Q: What chemical problem does this site pose for a binder?

A: The target is CheW, a chemotaxis protein from Bacillus. The site is a largely nonpolar stretch of strands and loops, broken by a few polar side chains and exposed backbone groups. A binder has to cover the greasy parts without leaving buried polar groups unpaired. Every structure and effect on binding described here comes from prediction rather than laboratory measurement.

Q: The target sequence is: MSEKHEQKLIVFQLKEKEYVIPVEQVTSIEKVLPITRVPLADNFIKGVINLRGVVIPAVDLKVRLGMKEEAYTERTRVIIVSTDEYEVGLIVDVANDVIDIDSEMIESPKTFATDSEAEFIEGVLQYNKRIMILLNVGKVLGA

The starting binder is: MNKGLLAIFEMQKNFLELAEIYKKMGYSREEFKENITADFLKRYPKYNEVFNSEEDFKEFIEILFDLLYDEIIN

Backbone model:
């Protein structure tokens, strides 16, 4: 009897590309809350948001991955991710889909990543003829 | 974890801990604001690893105060 290797992934977009992260790492997806700019050395830390009395860092995920910053729209979302008891908001262009995959569908990222993104990529998969990039949240938030 | 992200979490935690002490001491809003800045400068002598200047470090302390003070008092 084989074991199930089901994995649920949150789907989001940065520019024209689709990305995924495991649903287990996501606490919530919020509309853009007021972001208070913070004068830190790292430019991908956009600032902080006050989420129900908790101050949460907001990371511009496009900037973190080496892309140019763009203006926010009504489709902009903040994905609240949780790691090691910390919550961080990831600002993305769109986040409105969830998919179920077999984890064996995840392949090596060597063909589909730019040099600036490669550090943050855990894998790549094809879902209904769509190429999706699995991000490593730990590396996105790491040193 | 990124040092900037860690600083936000650590400074928020330390802010809340000091705020409980200040609340017990009966500090006014102005006394709170003056003492929190002094205490942070004492606790974070290496803020230049995360902030570009002392002025930026103090600005973030004011941001935490503006975001959190009313939550603590209420």

How do they meet?

A: Binder helix 1 lays L5, I8 and F9 around target P57, while helix 4 runs past target T36, V38 and V55. Between them in the chain, binder residues 50 to 52 meet the target's P39 to A41 loop. Each trial is compared with the parent sequence, meaning the best design so far.

Q: Is the binder mutation I72L a predicted upgrade?

A: No, more of a sidegrade. Neither isoleucine nor leucine keeps a steady target contact from this spot in helix 4, so the parent sequence stays.

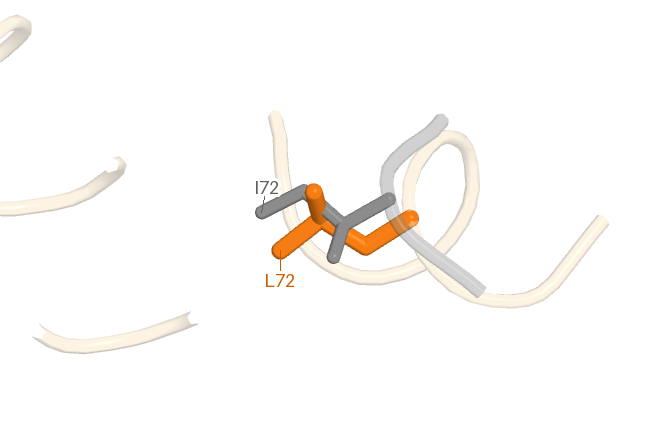
I72L, with no target residue near enough to draw; close-ups show the old side chain gray, the new one orange and target residues blue. These views use one predicted model apiece and draw its polar contacts as dashes; the discussion ignores those that don't recur across predictions.

Q: With F9Y, F51N and L67W together, which way does predicted binding move?

A: Steeply downward. Y9 hydrogen bonds to the target's E85 backbone but gives up the contacts F9 has with target P57, E87 and V88. N51 loses the packing against target L40, while W67 reaches more of the target than leucine does. The three effects cannot be separated here, and none of the mutations is kept.

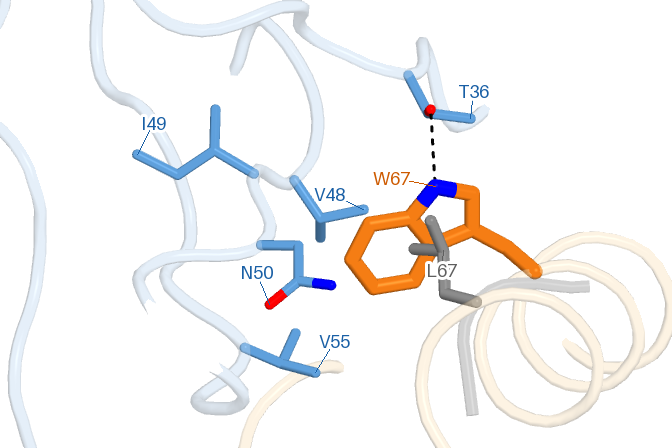
L67W with target T36, V48, I49, N50 and V55.

Q: What is the predicted binding consequence of D56S?

A: None. Serine in helix 4 rests against target P39 as aspartate does, suggesting that this contact has little need of a charge. D56 stays.

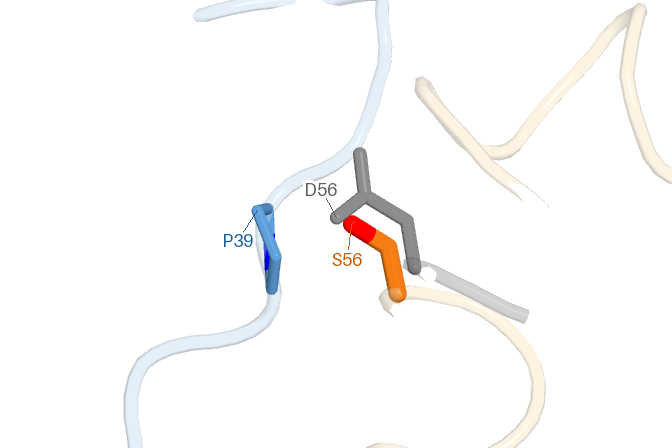
D56S with target P39.

Q: True or false: L67W alone is predicted to bind less tightly than the parent sequence.

A: False; it is predicted to bind more tightly. Leucine at this helix 4 position touches only target V55, whereas tryptophan spans T36, V48, I49, N50 and V55. Its broad, mostly nonpolar ring system probably covers surface that leucine cannot reach. W67 enters the parent sequence, and the earlier loss now points to F9Y, F51N or both.

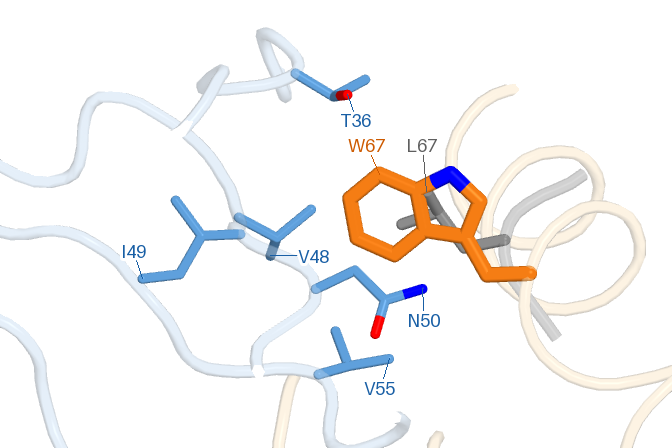
L67W with target T36, V48, I49, N50 and V55.

Q: Does L64M bring about stronger predicted binding?

A: No, it roughly matches the parent sequence. Methionine lets go of target V55, but binder F60, also in helix 4, picks up that contact, which may compensate. L64 stays.

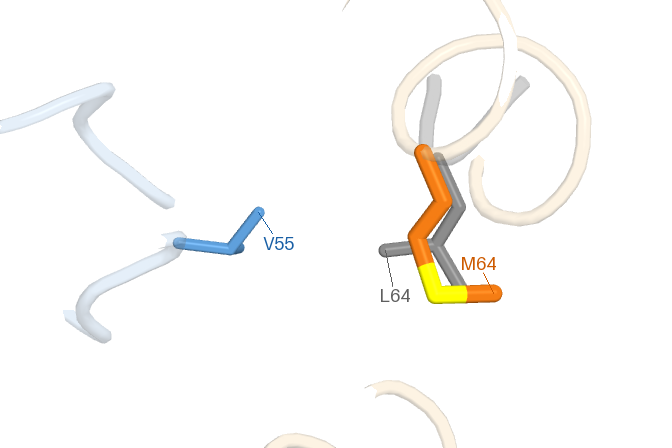
L64M with target V55.

Q: Is the combination I63F, W67Y and L68F a predicted upgrade?

A: No, a downgrade, and it is dropped. Along helix 4, F63 adds target V48 to its T36 contact, and F68 stays on V55. Y67 hydrogen bonds to target N50 but leaves T36, V48 and I49. That shrunken coverage is a plausible cause, though the other mutations may contribute.

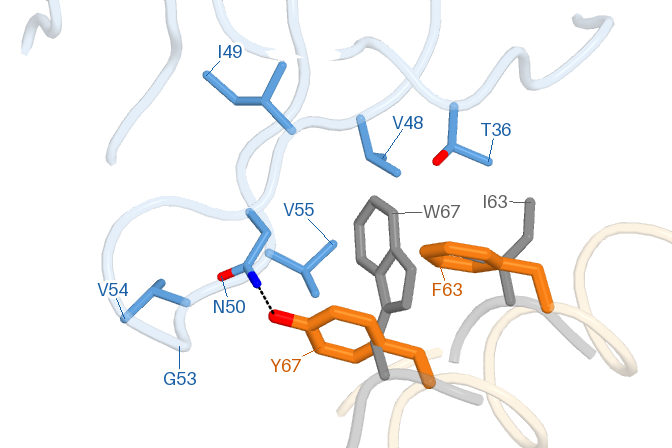
W67Y and I63F with target T36, V48, N50 and V55 among the residues drawn.

Q: In which direction do M1A, F51R and E71L take predicted binding?

A: Sharply downward. At the binder's N-terminus, alanine loses methionine's contact with target Y86. In the loop, R51 abandons target L40 and only grazes A41, while L71 in helix 4 gains target N50. Two lost nonpolar contacts may outweigh that gain. The parent sequence is unchanged.

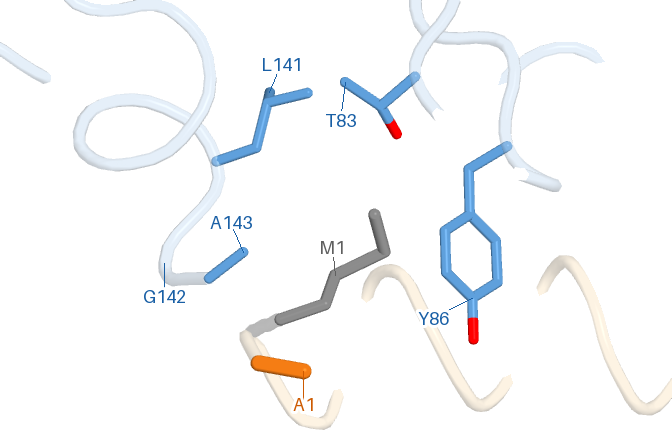
M1A with target T83, Y86, L141, G142 and A143.

Q: What verdict describes the predicted effect of G4E, D56N and W67F?

A: None. In helix 1, E4 adds hydrogen bonds to the backbone of target A41 and D42, but brings its negative charge close to D42. N56 stays on target P39, and F67 keeps all of tryptophan's partners except T36. Gains and losses may cancel, and the set is not adopted.

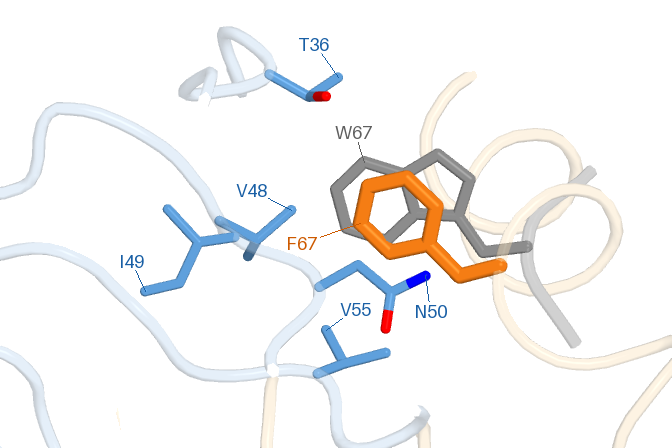
W67F with target T36, V48, I49, N50 and V55.

Q: True or false: G4S, V50L and I63Q together loosen predicted binding.

A: False; the computed binding is tighter. Where glycine hardly meets the target, S4 sits against A41 and hydrogen bonds to the D42 backbone without adding charge. L50, in helix 3, reaches target V38, and its backbone hydrogen bond shifts from target A41 to L40. Q63 keeps isoleucine's contact with target T36. Binder F51 also moves from target L40 to V38 and P39. A closer fit to this loop may explain the gain, though no single mutation can be credited. All three join the parent sequence.

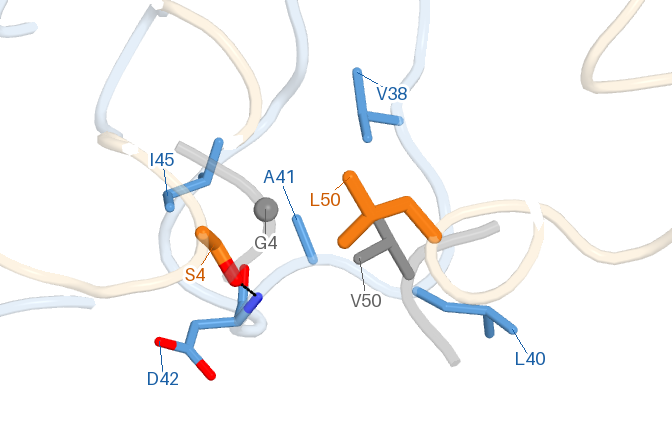
V50L and G4S with target V38, L40, A41, D42 and I45, the old binder overlaid on the new pose.

Q: Does F51M strengthen predicted binding?

A: No, it weakens it greatly. Phenylalanine lies against target V38 and P39, but methionine only brushes P39. Neighbouring binder L50 also loses its packing and its backbone hydrogen bond. Since methionine is nonpolar too, the ring's shape and rigidity probably matter. F51 stays.

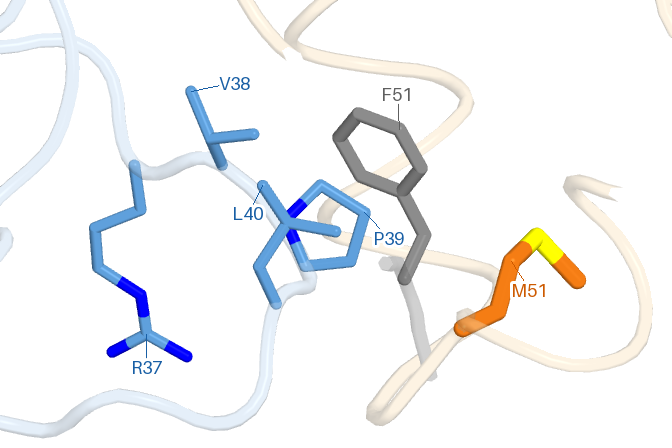
F51M with target R37, V38, P39 and L40.

Q: Is L68P an upgrade in the predictions?

A: No, a large downgrade. The contact with target V55 disappears, and binder W67 slips off target T36. Proline lacks the amide hydrogen that helical bonding needs, so it probably distorts helix 4 beside the tryptophan. L68 stays.

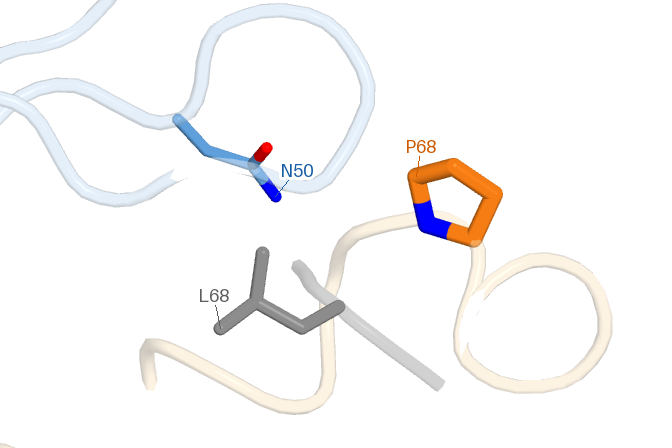
L68P with target N50, the old binder overlaid on the new pose.

Q: Which way does predicted binding go with L50V, Q63I and W67L?

A: Downward. These restore three starting residues. V50 loses target V38 and returns its backbone bond to A41, I63 touches target T36 and V38, and L67 retreats to V55 alone. The result fits the earlier benefit of tryptophan, although position 50 may also count. The reversions are discarded.

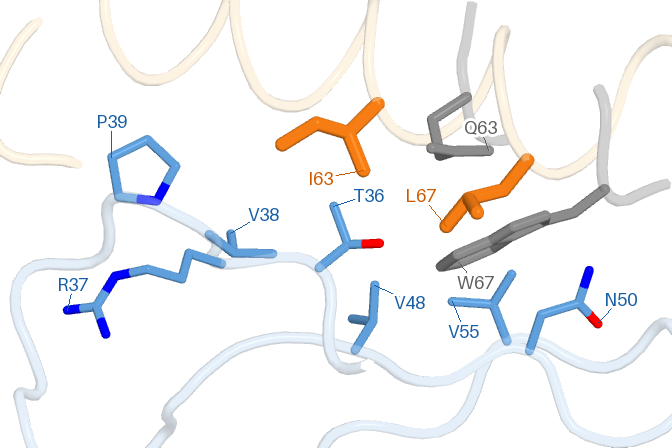
W67L and Q63I with target T36, V38, V48 and V55 among the residues drawn.

Q: What is predicted for L50V, F51M and W67Q?

A: Decline, and a large one. V50 loses its backbone bond to target L40, and M51 trades target P39 for L40. Q67 hydrogen bonds to target T36 and N50 but leaves the nonpolar V48, I49 and V55. F51M is costly by itself, so glutamine's share is uncertain. Nothing is carried forward.

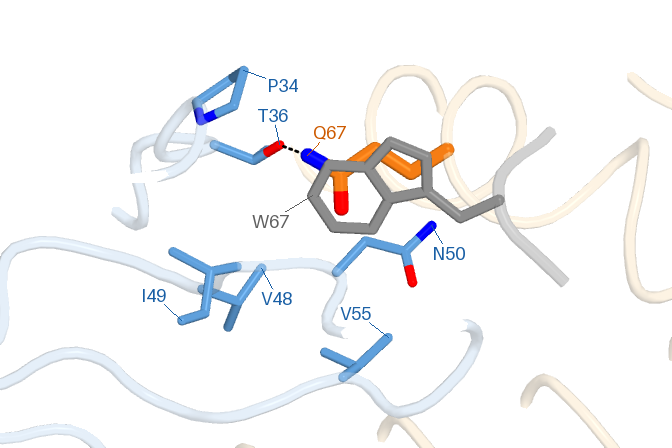
W67Q with target P34, T36, V48, I49, N50 and V55.

Q: True or false: N2Q, L64P and L68V together are predicted to bind less tightly than the parent sequence.

A: True, far less tightly, so they are dropped. Near the N-terminus, Q2 preserves asparagine's contacts with target D42, F44 and L141. P64 touches more target residues than leucine does, but V68 loses target V55, and binder W67 loses T36 and V48. A proline distorting helix 4 is a likely contributor.

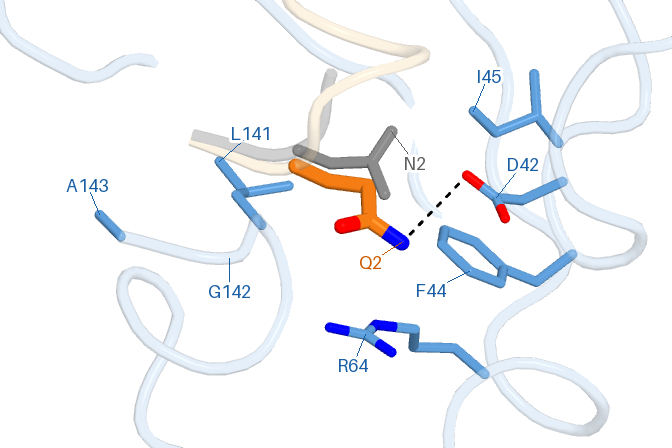
N2Q with target D42, F44 and L141 among the residues drawn.

Q: Do S4G, D39E and W67Y bring about stronger predicted binding?

A: No, much weaker. G4 forfeits the contact with target A41 and the bond to the D42 backbone. Binder position 39, in helix 2, has no steady target contact either way. Y67 hydrogen bonds to target T36 and N50 but leaves V48, I49 and V55. Again, polar bonds do not seem to make up for lost coverage, though S4G may share the blame. The parent sequence stands.

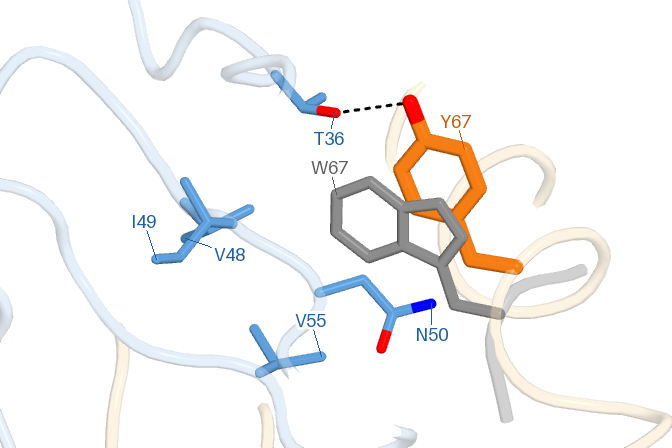
W67Y with target T36, V48, I49, N50 and V55.

Q: Are I8V, F9L and L50R together a predicted upgrade?

A: No, a severe downgrade. In helix 1, V8 loses target V38 and V48, and L9 loses E87 and V88. R50 gives up target V38 and the backbone bond to L40. Smaller side chains and a new charge probably leave nonpolar surface poorly covered, but their individual costs are unknown. None is kept.

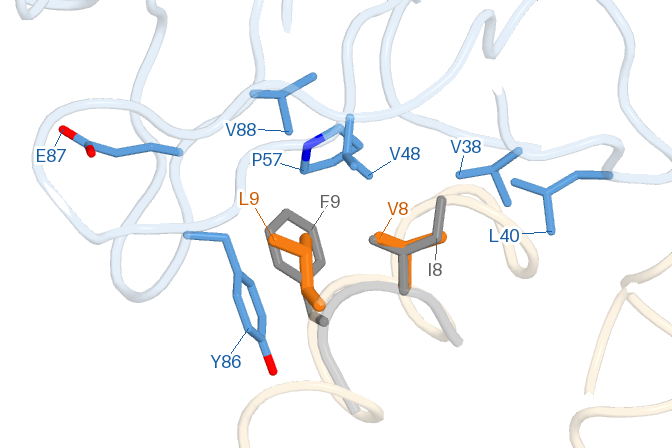
F9L and I8V with target V38, V48, P57, Y86, E87 and V88 among the residues drawn.

Q: For L64D, what is the direction of any predicted change?

A: Steeply downward. Aspartate loses target V55, and binder I8, N52 and W67 each lose a contact too. Methionine also leaves V55 with no apparent penalty, so that loss alone is no explanation. More likely, a charge suits these nonpolar surroundings poorly and unsettles helix 4. L64 stays.

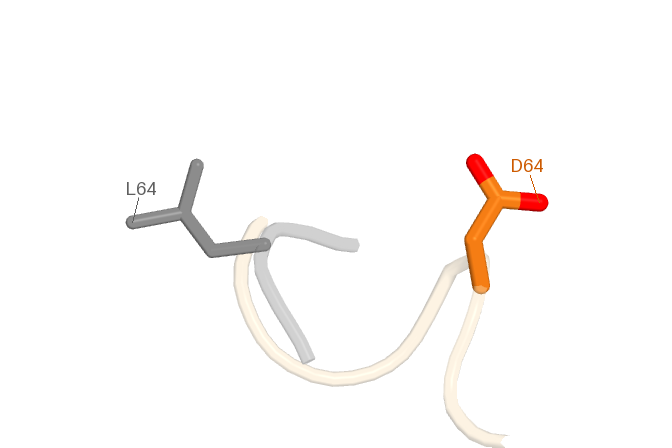
L64D, the old binder overlaid on the new pose, with no target residue near enough to draw.

Q: What verdict sums up the predicted consequence of F51E?

A: Decline. Glutamate holds neither target V38 nor P39, and binder L50 again loses its packing and backbone bond. This supports a need for the ring, so F51 stays. Binder Y47 gains a hold on target P39, which might be why the drop is smaller than with methionine.

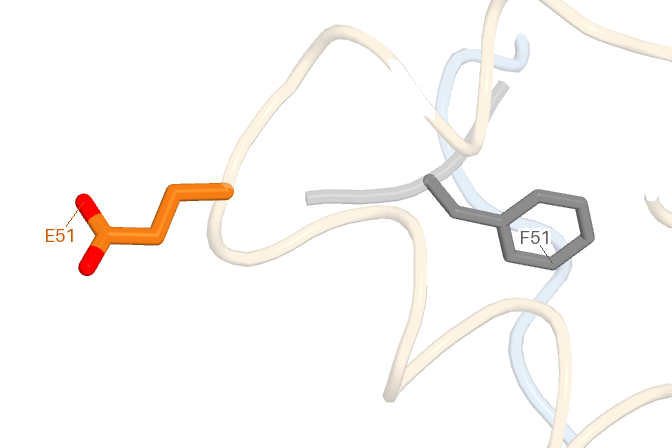
F51E, the old binder overlaid on the new pose, with no target residue near enough to draw.

Q: Which design comes out best overall?

A: The one carrying G4S, V50L, I63Q and L67W. It is predicted to bind far better than the starting design, and its interface is modelled with confidence.

Its sequence is: MNKSLLAIFEMQKNFLELAEIYKKMGYSREEFKENITADFLKRYPKYNELFNSEEDFKEFIEQLFDWLYDEIIN

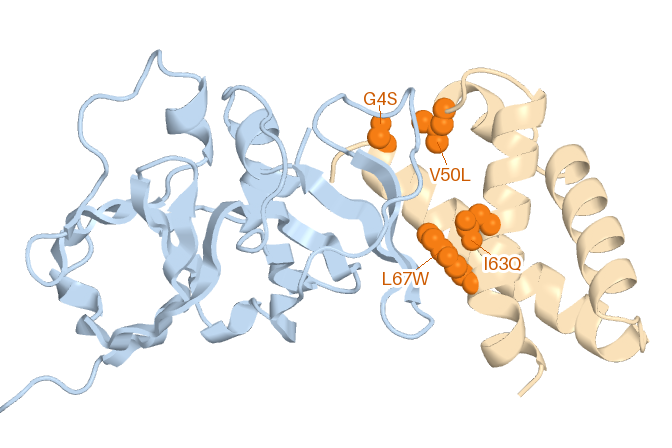
The final complex, with the target pale blue, the binder pale orange and side chains that differ from the start as orange spheres.

Q: What does this target want from a binder?

A: The predictions favor broad nonpolar coverage. The clearest preferences are tryptophan at binder position 67, spanning target T36, V48 to N50 and V55, and phenylalanine at 51, against target V38 and P39. Phenylalanine at 67 appears tolerable in one combination. Binder L5, I8 and F9 cover the area around target P57, while F60, L64 and L68 complete the nonpolar face of helix 4.

Polar contacts supplement this packing: binder N2 bonds to target D42 and the L141 backbone, Q12 to the V55 backbone, and S4 to the D42 backbone. S4, L50 and Q63 are favored as a set, and the conservative changes tried alone at 56 and 72 make little difference.

The predictions argue against proline in helix 4, aspartate at 64 and replacing F51. With less certainty, because these mutations come in groups, they also disfavor shrinking I8 or F9 and trading the coverage of W67 for hydrogen bonds.